# Nanobody swaps against a Sutterellaceae CASTOR ACT domain-containing protein

Target, a CASTOR ACT domain-containing protein from Sutterellaceae: MTNALKIETFPYYFAIAKIRNPASINWKSPFVFVGKTDDELSLVALESEGPSDAYPVDRGYRMMRVAGTLDMSLTGILARISKVLADEEIPIFAVSTYNTDYILVKSHTFRNAIQALSRAGYLVSNEIS

Starting nanobody: QVQLQESGGGLVQPGGSLRLSCAASGSTDGIYDMGWYRQAPGKQRELVAAINSFGNTLYADSVKGRFTISRDNAKNTVYLQMNSLKPEDTAVYYCTAESFDSPGPYWGQGTQVTVSS

A model of the two together, with the target as the first chain:
Amino acid sequence: MTNALKIETFPYYFAIAKIRNPASINWKSPFVFVGKTDDELSLVALESEGPSDAYPVDRGYRMMRVAGTLDMSLTGILARISKVLADEEIPIFAVSTYNTDYILVKSHTFRNAIQALSRAGYLVSNEIS
Amino acid sequence: QVQLQESGGGLVQPGGSLRLSCAASGSTDGIYDMGWYRQAPGKQRELVAAINSFGNTLYADSVKGRFTISRDNAKNTVYLQMNSLKPEDTAVYYCTAESFDSPGPYWGQGTQVTVSS
């Protein structure tokens, strides 16, 4: 029996932005991804929760997540998903957490992304409750 | 909008079989994934099986080898063949559908499956 890997989607729009003040981040949000480097403070957040000090801001993203908790020894999962989307010329923004990989695409590419992933053998479904 | 109607539930002895059906009606053109969840009293709802329009399937470990999901895309209907039923399979079974036209899944009203020991 072969199980397809499940990809979860969410009924939200996300923005990717640079911000100046970490105090403006809404840590009560269910989705906050922060990249702090020597060069920038980057935020991925719900589009409705973007801080007023954010610039530049790239809006209109939909998010997908690889379902479950990925074993750290697993290889190539993000690479395979990225390849499927790249073959359809769909730009992505990817974020990995301890548990799993998240992939963001522009909302106007979302239907095509779901179709491509479904054709490639993934189950794509909204996160329930 | 999509409406889902489950059928085929009932009472069955352990080791028996049931076949569940779920027909989608309404604006069905955008449906890409269909599936079954179940919920026993006092337990969390869990995925049983799912199938996409290309025939790729996913099963919960507890039902692998015993349950088979299938779909008829022309009829917008998904089926769950449940063999070798156990008392632990007793639950309300809910049909779901995912559509490009809605941000959330559609749910059926549920059908009761009872496996008497």

The starting binder covers a target helix bearing Arg111, Ile114 and Arg119, the strand from Leu123 to Asn126, and the target's N-terminus. Residues are numbered sequentially along each chain, without an antibody scheme. All structures and outcomes here are model predictions, untested by experiment.

## Trial 1: F54L and F100E

Swapping F54L in CDR2 and F100E in CDR3 brings a large predicted loss. Originally, Phe54 rests on the target's Ser118 and Arg119, and Phe100 on its Arg111, Ile114 and Gln115. The variant has no reliable pose. Removing both rings from the helix may cost too much packing, but neither swap is isolated.

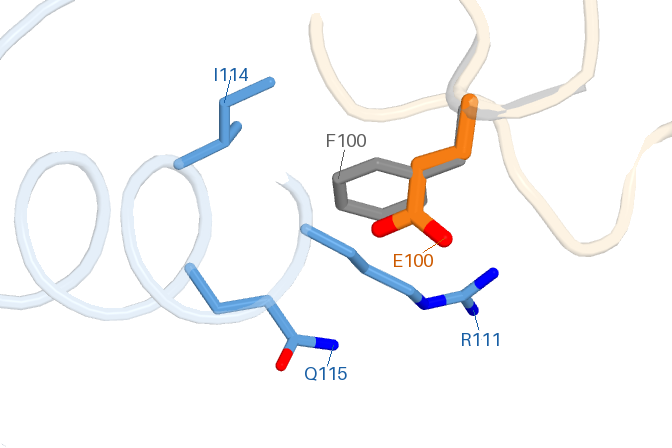
F100E is overlaid on the earlier pose beside target Arg111, Ile114 and Gln115, with the old side chain gray, the new one orange and target residues blue. Only one of the repeated predictions is pictured each time, with dashes for its possible hydrogen bonds; a bond that most other predictions lack is treated as absent in the text.

## Trial 2: L58E and F100Y

With L58E in CDR2 and F100Y, predicted binding is about level with the starting design, which stays the current lead. The binder docks differently, however. Position 58 leaves the target's Asn3 and Lys6 for a salt bridge with its Arg59, while Tyr100 hydrogen-bonds to target Glu47 and Ser107. The tie therefore says little about either swap at the original site.

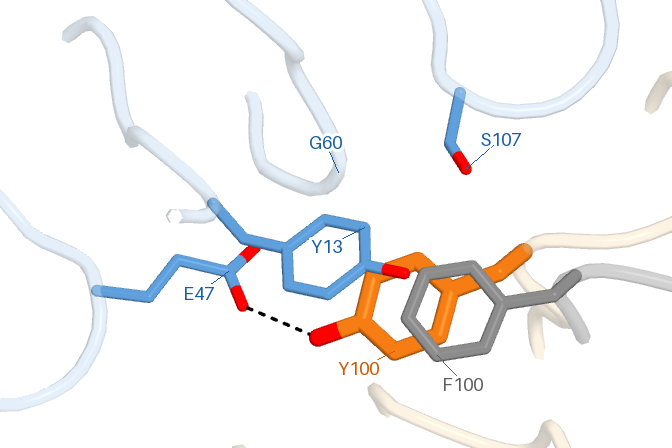
F100Y appears near target Tyr13, Glu47, Gly60 and Ser107, with the old binder overlaid on the new pose.

## Trial 3: Y32L and F100W

Y32L in CDR1 together with F100W is predicted to be harmless, but no improvement. Leu32 covers the target's Ile114 and Val124 as tyrosine does, suggesting that an aliphatic group can serve this hydrophobic patch. Trp100 keeps only target Arg111, and small contact gains and losses elsewhere may balance out.

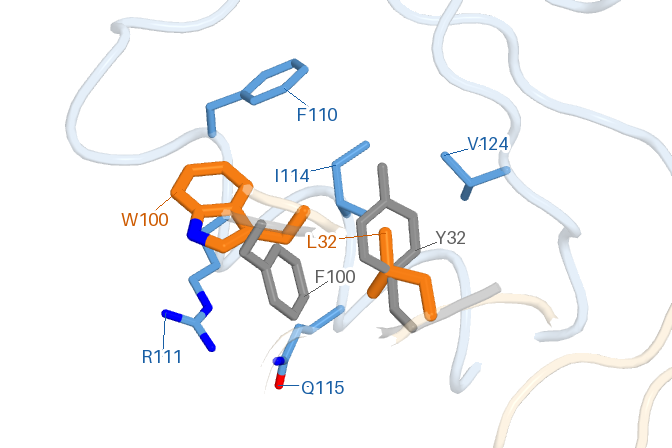
Y32L and F100W are shown with target Phe110, Arg111, Ile114, Gln115 and Val124.

## Trial 4: G30D and D33N

The CDR1 swaps G30D and D33N are expected to enhance affinity greatly. Gly30 has no stable contact, whereas Asp30 forms a salt bridge with the target's Arg111. Asn33 keeps aspartate's hydrogen bond to the target's Val124 backbone and adds packing on its Leu123. The new charge pair and the removal of a charge beside a hydrophobic residue could both contribute. This pair becomes the current lead.

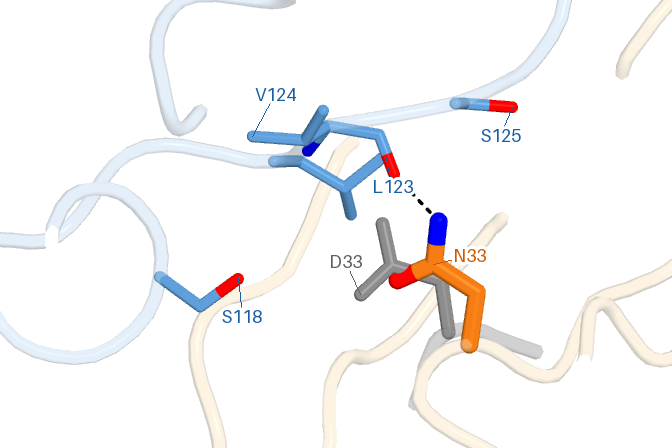
D33N is shown with target Ser118, Leu123, Val124 and Ser125.

## Trial 5: N33Q and F100Y

Predicted binding barely moves with N33Q and F100Y, and neither is kept. The longer Gln33 retains asparagine's contacts and adds a hydrogen bond to the target's Ser125, while the binder's Glu98 loses its bond to that serine. Tyr100 stays on target Arg111 and Ile114 but leaves Gln115. The interface seems to trade contacts without net benefit.

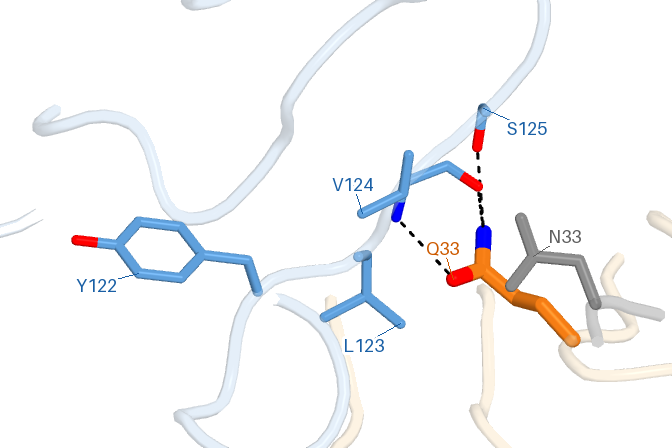
N33Q is shown with target Tyr122, Leu123, Val124 and Ser125.

## Trial 6: N56Q and T57L

After N56Q and T57L in CDR2, predicted binding is far weaker, and the pair is dropped. In the current lead, Asn56 lies against the target's Gly121 and Thr57 pairs backbone to backbone with its Ala4. The pose now shifts: Gln56 bonds to the target backbone at Tyr122 and Val124, and Leu57 only grazes target Leu123. The binder's Asn33 and Asn52 lose their bonds to those same backbone positions, so the new contacts may displace a better arrangement.

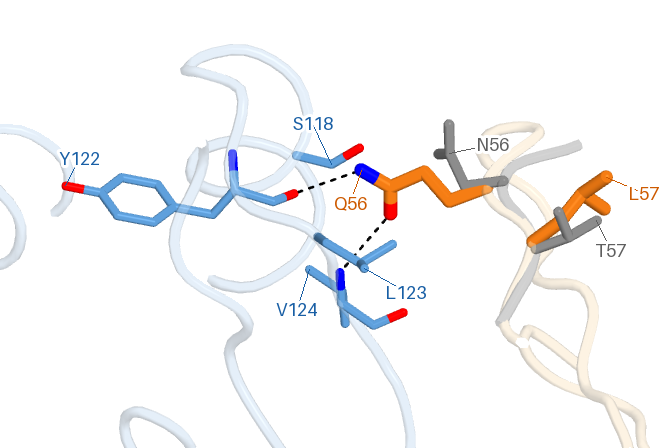
N56Q and T57L appear near target Ser118, Tyr122, Leu123 and Val124, with the old binder overlaid on the new pose.

## Trial 7: F54M

F54M alone is expected to reduce affinity, so Phe54 stays. Methionine touches the same target residues, Ser118 and Arg119, and the contacts alone do not explain the loss. A flat ring plausibly lies against arginine better than a flexible chain does.

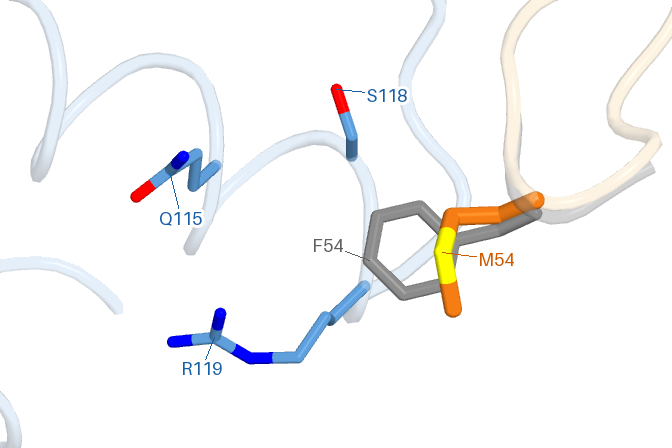
F54M is shown with target Gln115, Ser118 and Arg119.

## Trial 8: E98D

The CDR3 swap E98D gives a predicted gain and joins the current lead. Like glutamate, Asp98 packs against the target's Ser125 and hydrogen-bonds to Asn126, including its backbone. The bond to Ser125 disappears, as do bonds from binder Asn33 to target Val124 and binder Pro103 to target Asn126. These changes do not account for the gain, though a shorter acid may give up less flexibility on binding.

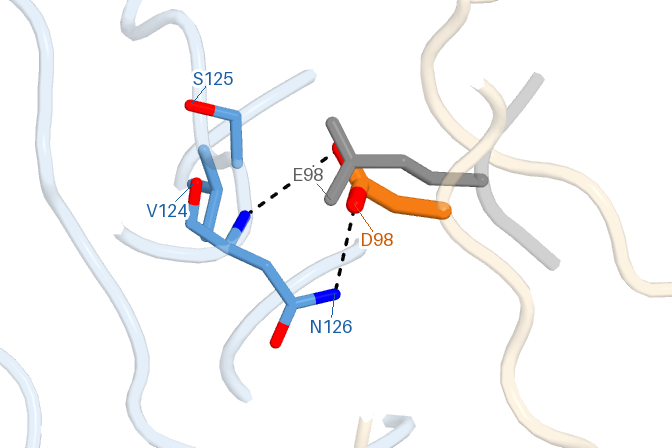
E98D is shown with target Val124, Ser125 and Asn126.

## Trial 9: F54Y

F54Y leaves predicted affinity essentially unchanged and is not adopted. Tyrosine packs on the target's Ser118 and Arg119 just as phenylalanine does. Set beside the methionine result, this suggests that the ring matters and the hydroxyl adds little.

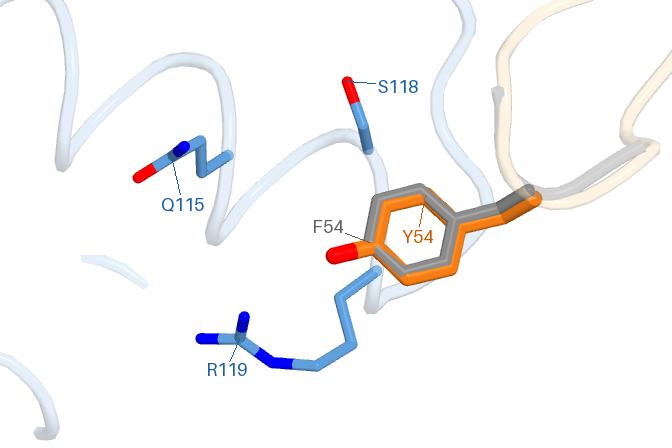
F54Y is shown with target Gln115, Ser118 and Arg119.

## Trial 10: I51F and N52W

Together, I51F and N52W in CDR2 are predicted to be very harmful, and both are discarded. In the current lead, Ile51 hardly reaches the target's Leu123, while Asn52 hydrogen-bonds to its Tyr122 backbone. The variant cannot be placed with confidence. Tryptophan may crowd a site suited to a small polar group, or Phe51 may distort the loop.

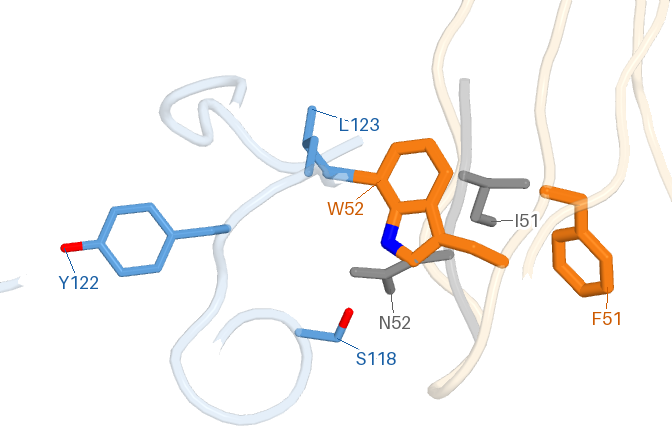
I51F and N52W are shown with target Ser118, Tyr122 and Leu123.

## Trial 11: N56F and P103L

Predicted binding is stronger with N56F in CDR2 and P103L in CDR3, and both enter the current lead. Phe56 replaces asparagine against the target's Gly121, where the absent side chain may leave room for a ring. Pro103 touches only target Pro11, whereas Leu103 also reaches Tyr13 and Arg62. The binder's Leu58 and Phe100 add packing on target Leu123 and Phe110, respectively. Broader nonpolar contact is a likely reason, though the credit cannot be divided.

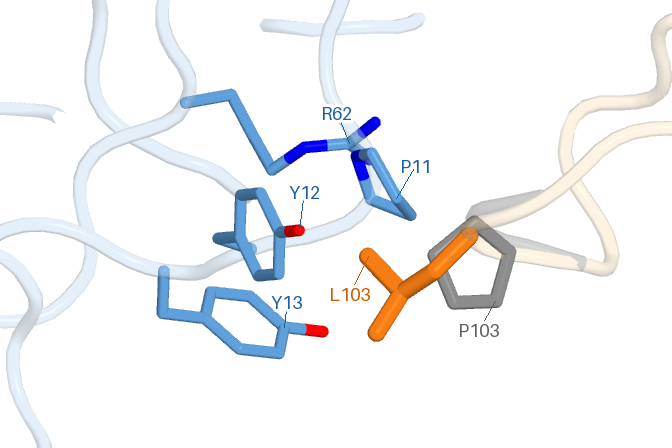
P103L is shown with target Pro11, Tyr12, Tyr13 and Arg62.

## Trial 12: A50M and G104N

A50M in CDR2 with G104N in CDR3 yields neither a predicted gain nor a loss, so the current lead stands. Met50 extends alanine's contact with the target's Leu123 to Lys6 and Ser125, but the binder's Leu58 leaves Leu123, perhaps offsetting this. Asn104, like glycine, only brushes target Pro11 and Asn126.

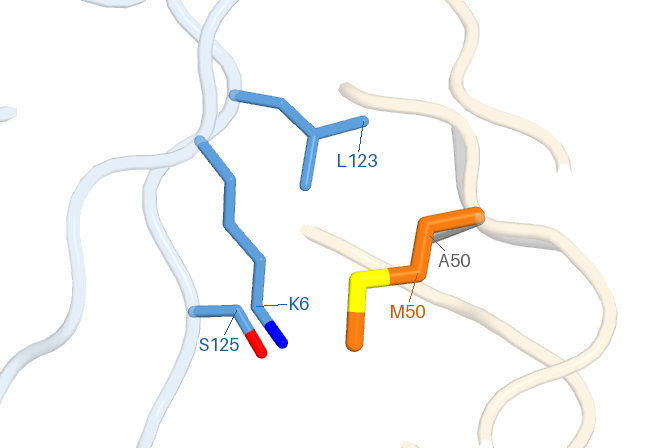
A50M is shown with target Lys6, Leu123 and Ser125.

## Trial 13: G104L

G104L is predicted to be harmless and is not carried forward. Leucine turns glycine's glancing contact with the target's Pro11 into packing. The position probably lies too near the edge of the interface for this to matter.

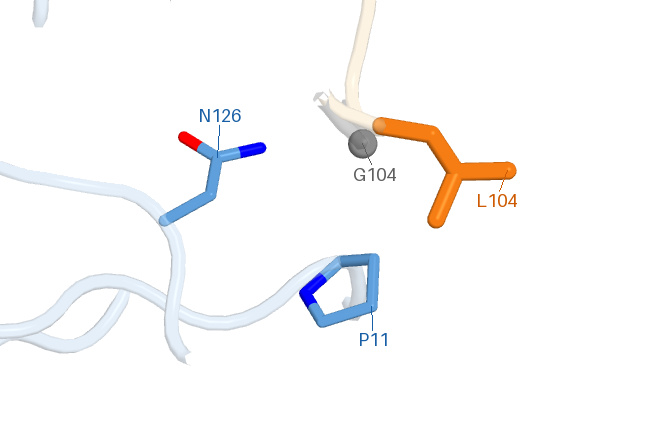
G104L is shown with target Pro11 and Asn126.

## Trial 14: F100Y and L103F

Expected affinity holds steady with F100Y and L103F, and the current lead is retained. Phe103 adds the target's Tyr12 to leucine's contacts, while Tyr100 keeps target Arg111 and Ile114 but loses Phe110 and Gln115. The effects may cancel, or both may be small.

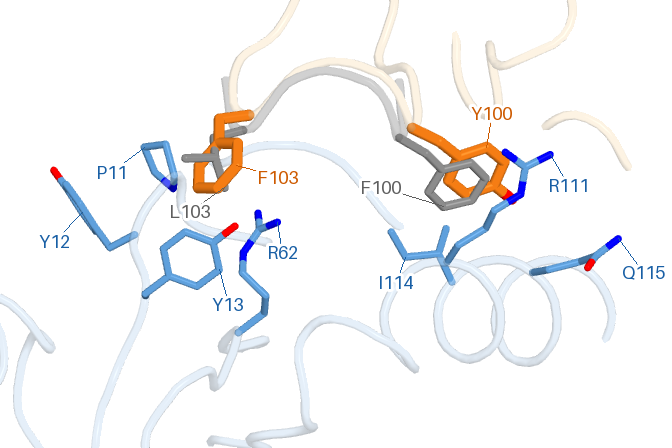
F100Y and L103F are shown with target Pro11, Tyr12, Tyr13, Arg62, Arg111, Ile114 and Gln115.

## Trial 15: N33V and Y59S

N33V with the CDR2 swap Y59S makes no appreciable predicted difference, and neither is kept. Val33 packs on the target's Leu123, as asparagine does, and also on Ser125, suggesting that this position need not be polar. Ser59 gives up tyrosine's packing on target Met1 but preserves the bond to Asn3, which comes from the binder's backbone.

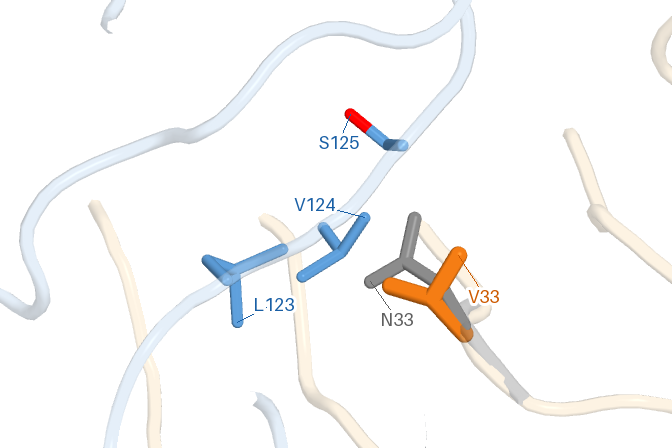
N33V is shown with target Leu123, Val124 and Ser125.

## The resulting design

The best design is that of trial 11, carrying G30D, D33N, N56F, E98D and P103L. Its modelled interface is confident, and its predicted binding is far stronger than at the start.

Final nanobody: QVQLQESGGGLVQPGGSLRLSCAASGSTDDIYNMGWYRQAPGKQRELVAAINSFGFTLYADSVKGRFTISRDNAKNTVYLQMNSLKPEDTAVYYCTADSFDSLGPYWGQGTQVTVSS

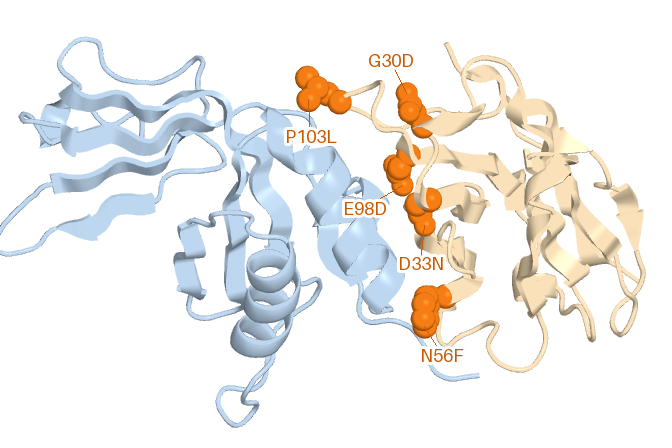
The final complex shows the target in pale blue and the binder in pale orange, with side chains that differ from the start as orange spheres.

## What this target wants

Along the target helix, the predictions favor aromatic rings at binder positions 54 and 100, a hydrophobic side chain at 32, and an acid at 30 facing target Arg111. Along the target strand, they favor a neutral residue at 33, a small hydrogen-bonding Asn52, and aspartate over glutamate at 98. Nonpolar bulk at 56 and 103 appears helpful against target Gly121 and the Pro11 patch. Support for 30, 33, 56 and 103 rests on paired swaps.

Extra bulk at 50 or 104 brings no predicted benefit. The predictions argue against methionine at 54, and more strongly against the combinations F54L with F100E, I51F with N52W, and N56Q with T57L. Keeping rings on the helix and preserving CDR2's hydrogen bonds to the target backbone looks the safer course.